The target is a TPM domain-containing protein from Mucilaginibacter rubeus.

Target sequence: MALPDKDFESIIPTLEILNRPNMIDVKFKFNDQNRDFGLKTFVNYDKERMVFFIQLDNSGILVIEKLSGSSWKQISGGAFDDGFRDAIIEAISKIHLTKIWDDARPLEELPSHYLSF

Starting minibinder sequence: NDENEILSDEERKAMAELVFRMMALVISLKMHIERKYNIKEAMDYLQKMYDELGEVYAVAAQGRNPFERVIKQLIALTRFLKAYKKFEERAKQ

Every effect described here rests on a computed assessment of a predicted interface, so neither structures nor outcomes are measured.

## Design 1: Y50F

If the binder is given Y50F, it will likely bind the target far worse. In the parent, the best design so far, Tyr50 on helix 2 rests against the target's Ser76 and forms a hydrogen bond with it. Phenylalanine keeps the ring but lacks the hydroxyl, and the variant cannot be placed reliably on the target. This suggests that the hydroxyl helps fix the binder's position. Tyr50 stays.

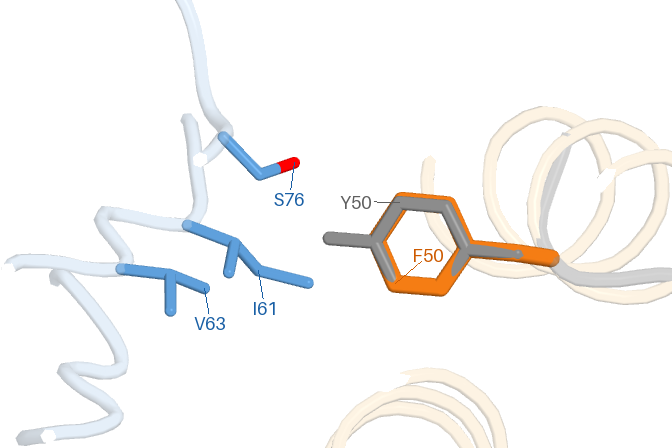
Y50F, overlaid on the parent's pose, with the old side chain in gray, the new one in orange and target residues Ile61, Val63 and Ser76 in blue. The close-ups each come from a single predicted structure, whose polar contacts are dashed; the text follows the consensus of the predictions, so the two can differ.

## Design 2: R12I/Y84R

Predicted affinity for the R12I/Y84R variant goes down. On binder helix 1, Arg12 only grazes the target's Asp57, and isoleucine finds no lasting partner. On helix 3, Tyr84 lies against the target's Leu110, whereas arginine merely brushes Leu107 and Leu115. Elsewhere, binder Met31 gains contact with target Arg49, and binder Arg21 loses its hydrogen bond to target Asn22. A charged group probably suits the leucine patch less well than an aromatic ring, but either mutation could be responsible. Neither is kept.

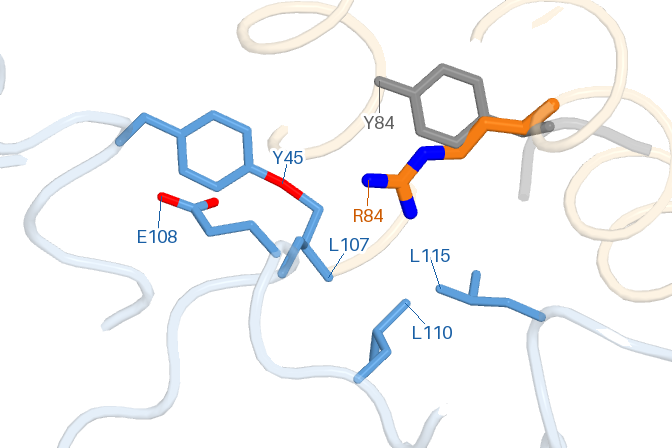
Y84R with target residues Tyr45, Leu107, Glu108, Leu110 and Leu115.

## Design 3: R21E

With R21E, the binder is expected to bind the target far less avidly. Arg21, on helix 1, leans on the target's Leu18 and forms hydrogen bonds to Asn22 and to the backbone of Leu18 and Arg20. Glutamate is shorter, oppositely charged and unable to donate such bonds, and the variant has no dependable binding geometry. The site appears to need a long hydrogen bond donor, and the parent keeps its arginine.

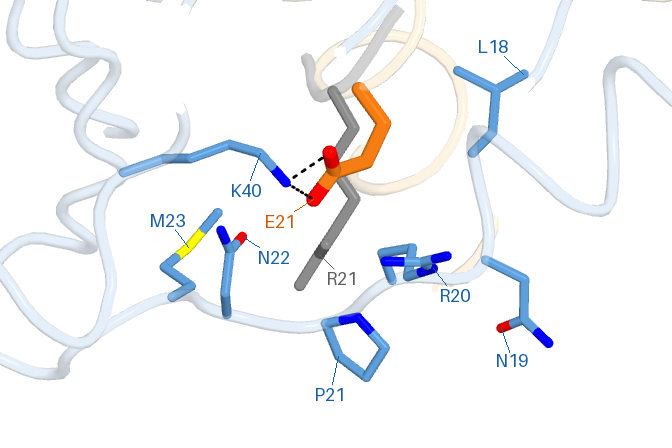
R21E with the target segment from Leu18 to Met23, and target Lys40.

## Design 4: D9E

After D9E, modelled binding of the target improves. Asp9, on binder helix 1, has no persistent contact with the target. Glutamate carries the same charge on a longer side chain and comes near the target's Asp57, a pairing that would ordinarily be repulsive. The hydrogen bond from binder Arg21 to target Asn22 also disappears. These contacts do not explain the gain. D9E is carried forward in the new parent.

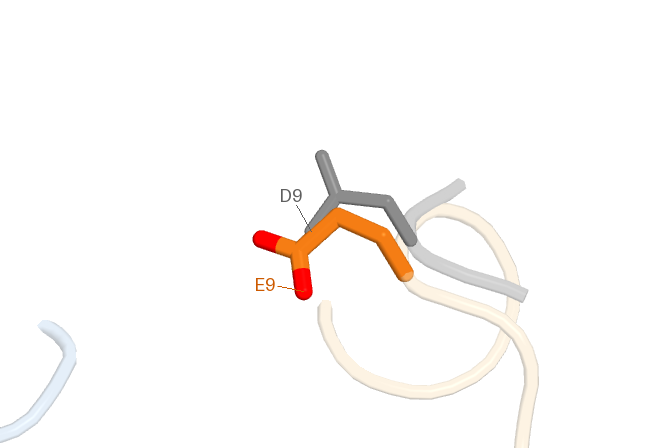
D9E, with no target residue close enough to be drawn.

## Design 5: I27L

Given I27L, the binder is predicted to bind the target better. Ile27, on helix 1, touches the target's Phe53, and leucine keeps that contact while also reaching Val63. The two side chains are isomers, but leucine branches one carbon farther from the backbone. The gain therefore seems to come from shape, with nonpolar bulk placed where it can meet both of these strand residues. I27L joins D9E in the parent.

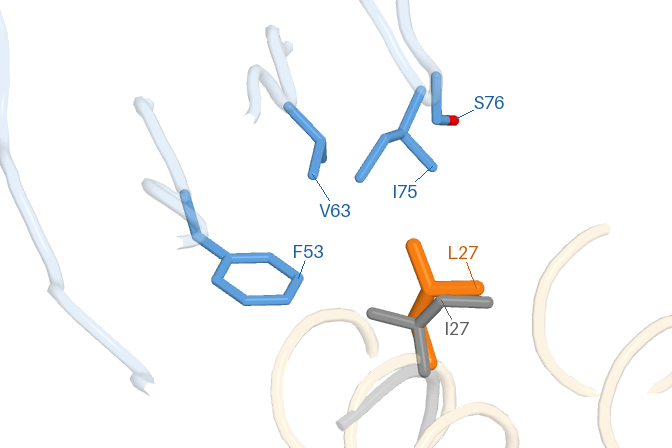
I27L with target residues Phe53, Val63, Ile75 and Ser76.

## Design 6: F20W

Predicted affinity for the F20W variant falls steeply. Phe20, on binder helix 1, nestles among the target's Met23, Lys40, Phe53, Ile54, Gln55 and Ile61. Tryptophan retains these neighbours except Lys40, but the disturbance spreads. Binder Arg12 loses the salt bridge it makes to target Asp57 in the parent, and binder Tyr57 loses its packing against target Gln55 and its hydrogen bond to the Asp57 backbone.

New contacts, from binder Met31 to target Phe53 and from binder Tyr57 to target Ser59, do not compensate. The larger indole probably fits only by unsettling its surroundings. Phe20 is retained.

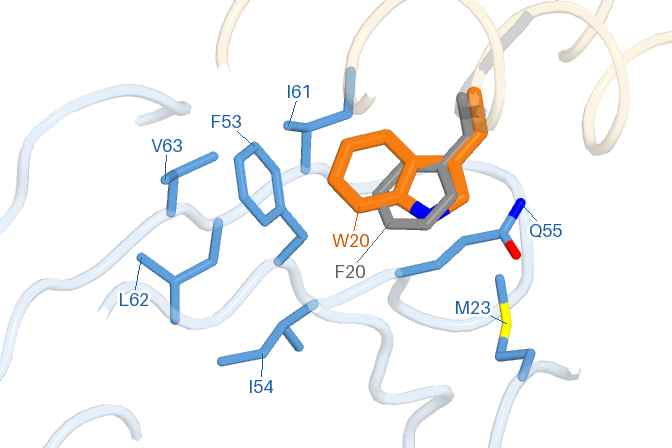
F20W with target residues including Met23, Phe53, Ile54, Gln55 and Ile61.

## Design 7: Q73E

With Q73E, the binder is expected to bind the target much as before. Position 73 lies on binder helix 3, and neither glutamine nor glutamate engages the target steadily from there. The added negative charge apparently has nothing nearby on the target to attract or repel. The parent is unchanged.

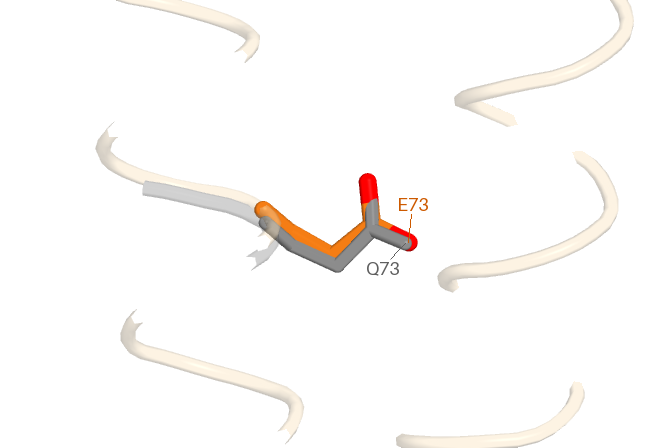
Q73E, with no target residue near enough to appear.

## Design 8: E68R

After E68R, computed binding remains comparable. Neither the glutamate nor the arginine at this position on binder helix 3 holds a target contact, although binder Ile75 now settles against target Leu3. Even a full charge reversal seems to matter little when the side chain has no partner across the interface. The parent stays as it is.

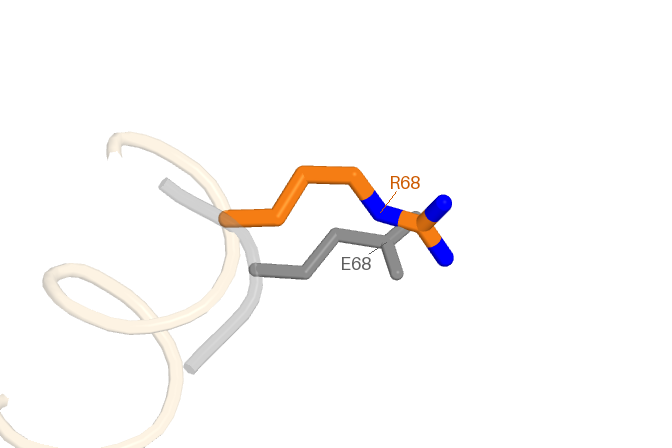
E68R, with no target residue within drawing distance.

## Design 9: M31L/K92I

If the binder is given M31L/K92I, the prediction is that it binds the target worse. Met31, on helix 1, sits against the target's Val51, while the shorter, branched leucine only skims Arg49. Near the binder's C-terminus, Lys92 forms a salt bridge with target Glu109 that isoleucine cannot replace.

Binder His32 and Lys85 also lose their hydrogen bonds to the target backbone at Leu107 and Leu110, respectively, and binder Tyr84 parts from Leu110. Lost reach, lost charge pairing or both could underlie the decline. Both mutations are dropped.

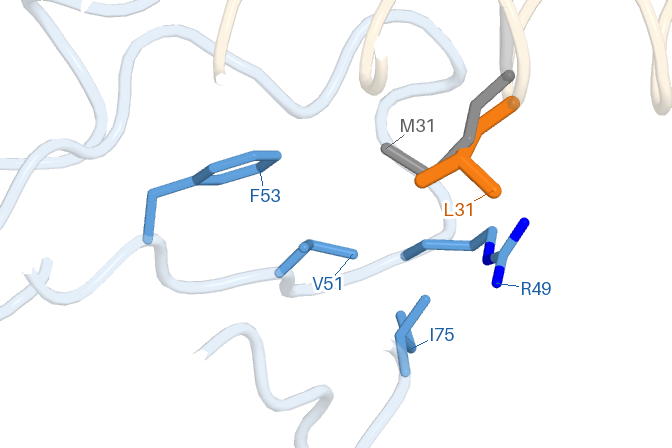
M31L with target residues Arg49, Val51, Phe53 and Ile75.

## Design 10: L81N

Predicted affinity for the L81N variant goes down. Leu81, on binder helix 3, fits against the target's Leu110 and Tyr114, whereas asparagine makes no stable contact and the binder shifts on the target. Binder Lys82 leaves target Tyr114 and Phe117, binder His32 loses its bond to the target's Leu107 backbone, and binder Thr78 picks up target Ser10. A polar amide is probably a poor match for this largely nonpolar patch. Leu81 remains.

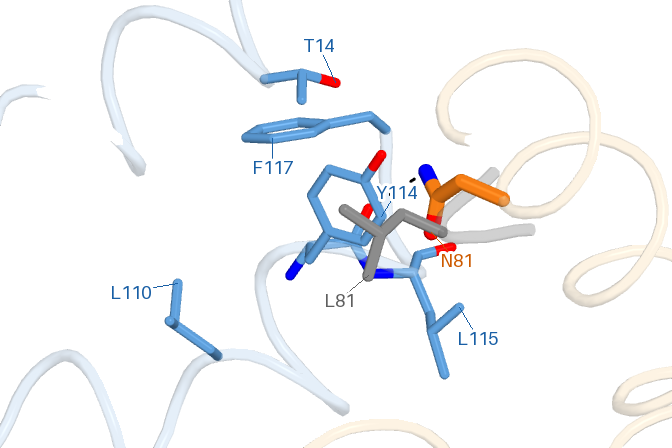
L81N with target residues Thr14, Leu110, Tyr114, Leu115 and Phe117.

## Design 11: K85Y

With K85Y, the modelled binder holds the target about as avidly as before. Lys85, on helix 3, lies along the target's Leu110, Tyr114 and Leu115 and donates a hydrogen bond to the Leu110 backbone. Tyrosine keeps the Leu115 contact and bonds to the Leu107 backbone instead. Meanwhile binder His32 loses its own bond to Leu107, and binder Lys82 leaves target Phe117. One arrangement appears to substitute for the other, and the mutation is not adopted.

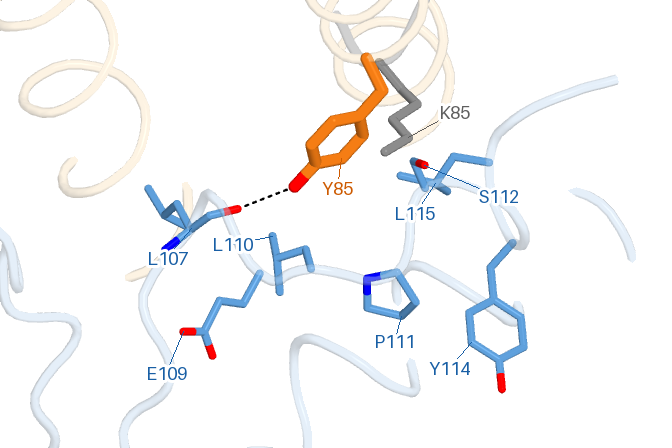
K85Y with target residues including Leu107, Leu110, Tyr114 and Leu115.

## Design 12: I75L

After I75L, predicted binding remains comparable. Ile75, on binder helix 3, has only glancing contact with the target's Leu3 and Ile11. Leucine sits more firmly against Asp7 and Ile11, but the hydrogen bond from binder His32 to the target's Leu107 backbone is lost. The changes may offset each other, or both may be minor. Closer packing does not guarantee a gain, and Ile75 stays.

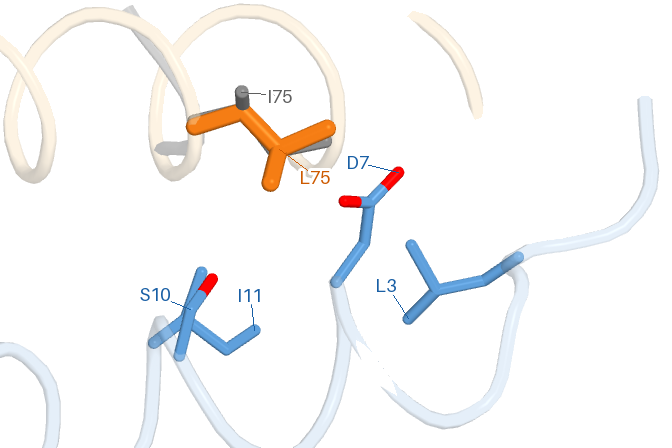
I75L with target residues Leu3, Asp7, Ser10 and Ile11.

## Design 13: R35E/E68R

Given R35E/E68R, the binder is expected to bind the target better. On helix 1, the salt bridge from Arg35 to the target's Asp46 gives way to a hydrogen bond from Glu35 to the target's Asn44. On helix 3, Arg68 touches target Met1, where glutamate had no partner. Binder Met31 also gains contact with target Phe53.

E68R alone makes little difference to this same parent, which points to R35E or to the combination. An exposed salt bridge often contributes little, and trading it may let helix 1 sit better on the target's strands. Both mutations enter the parent.

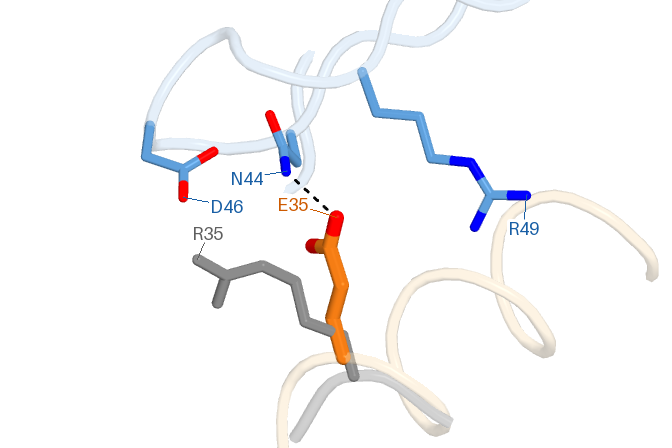
R35E with target residues Asn44, Asp46 and Arg49.

## Design 14: F67W

Predicted affinity for the F67W variant stays about the same. Phenylalanine and tryptophan at this position on binder helix 3 both rest against the target's Met1. A contact with the end of a chain probably leaves room for a larger ring, unlike the crowded surroundings of binder Phe20, but offers it little more to grip. The parent keeps Phe67.

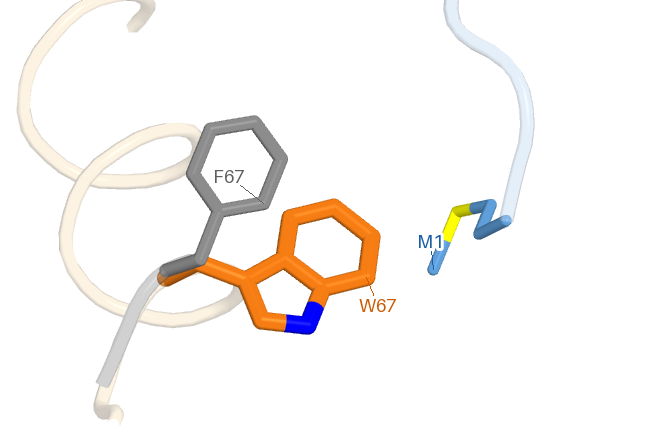
F67W with target residue Met1.

## Design 15: R12Y/F20D

With R12Y/F20D, the binder is predicted to bind far less avidly. In the parent, Arg12 makes a salt bridge with the target's Asp57 and a hydrogen bond to Asn58, while Phe20 fills the site around target Phe53 and Ile61. With both helix 1 residues replaced, no trustworthy placement emerges. A small, charged aspartate in a largely nonpolar site is a plausible cause, but its effect cannot be separated from the loss of the arginine. Neither mutation is kept.

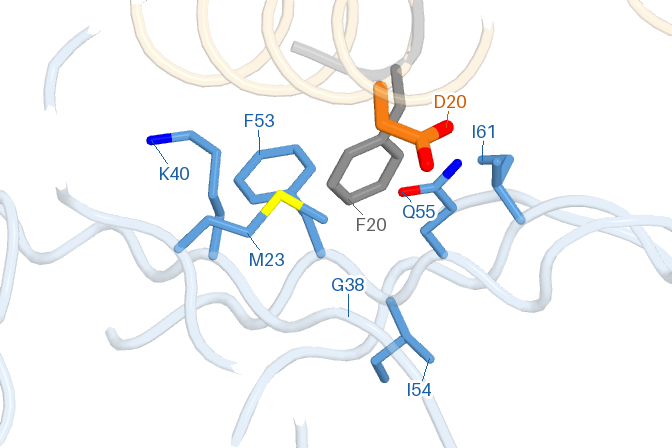
F20D, overlaid on the parent's pose, with target residues including Met23, Lys40, Phe53, Gln55 and Ile61.

## Design 16: E89D

After E89D, modelled binding remains comparable. Glu89, late in binder helix 3, lies against the target's Leu115, which the shorter aspartate scarcely reaches. Binder Lys82 also loses a hydrogen bond to the backbone of target Phe117. These contacts near the target's C-terminus seem to contribute little. The mutation is not carried forward.

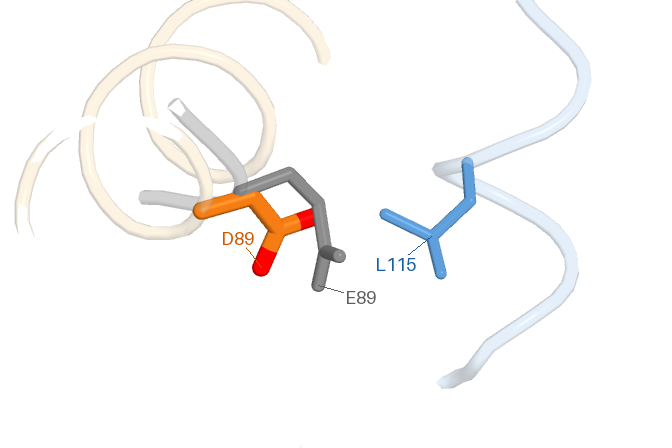
E89D with target residue Leu115.

## Design 17: L27V

If the binder is given L27V, it is expected to bind the target far worse. Valine on helix 1 still touches the target's Phe53 but no longer reaches Val63. Binder Met31 also loses contact with target Phe42 and Phe53, and binder Arg12 loses its hydrogen bond to target Asn58. Like the original isoleucine, valine branches next to the backbone, and it is smaller still. Both comparisons suggest that leucine's bulk, held farther out, is what suits this site. Leu27 is retained.

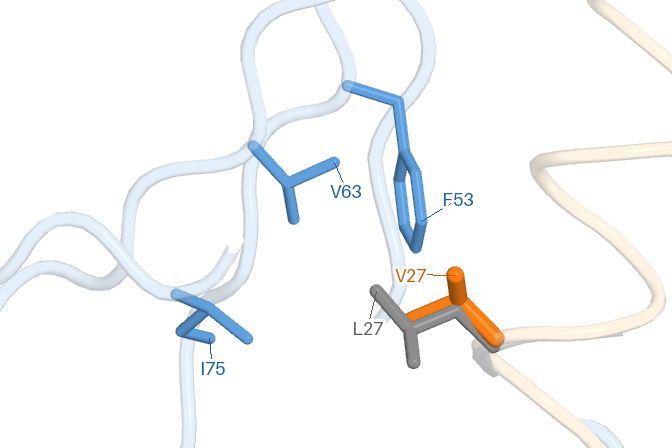
L27V with target residues Phe53, Val63 and Ile75.

## The resulting binder

The best design overall is design 13, which carries D9E/I27L/R35E/E68R. It is predicted to bind far better than the starting minibinder, and its interface is modelled with confidence.

Final sequence: NDENEILSEEERKAMAELVFRMMALVLSLKMHIEEKYNIKEAMDYLQKMYDELGEVYAVAAQGRNPFRRVIKQLIALTRFLKAYKKFEERAKQ

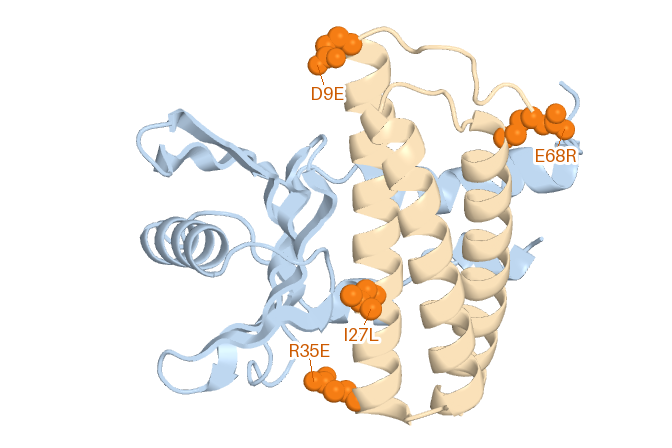
The whole final complex, with the target in pale blue, the binder in pale orange and the side chains that differ from the start as orange spheres.

## What the target wants from a binder

The predictions favor closely fitted nonpolar side chains where binder helix 1 meets the target's strands: phenylalanine at position 20, and leucine at 27 to span target Phe53 and Val63. Methionine at 31 extends this surface, although its replacement is tested only in a pair. On helix 3, they favor leucine at 81 against target Leu110 and Tyr114, possibly supported by binder Tyr84.

The favored polar anchors are arginine at 21, bonding to the target backbone at Leu18 and Arg20, and tyrosine at 50, bonding to target Ser76. Glutamate at 35 is favored in combination with arginine at 68, and glutamate at 9 helps for reasons the contacts do not reveal. Binder positions 67, 73, 75, 85 and 89 tolerate the substitutions tried without benefiting.

The predictions argue against enlarging the binder's Phe20, shortening Leu27, reversing the charge of Arg21, removing the Tyr50 hydroxyl or making Leu81 polar. Paired mutations also advise caution about placing a charge at position 20 or giving up the salt bridges of binder Arg12 and Lys92.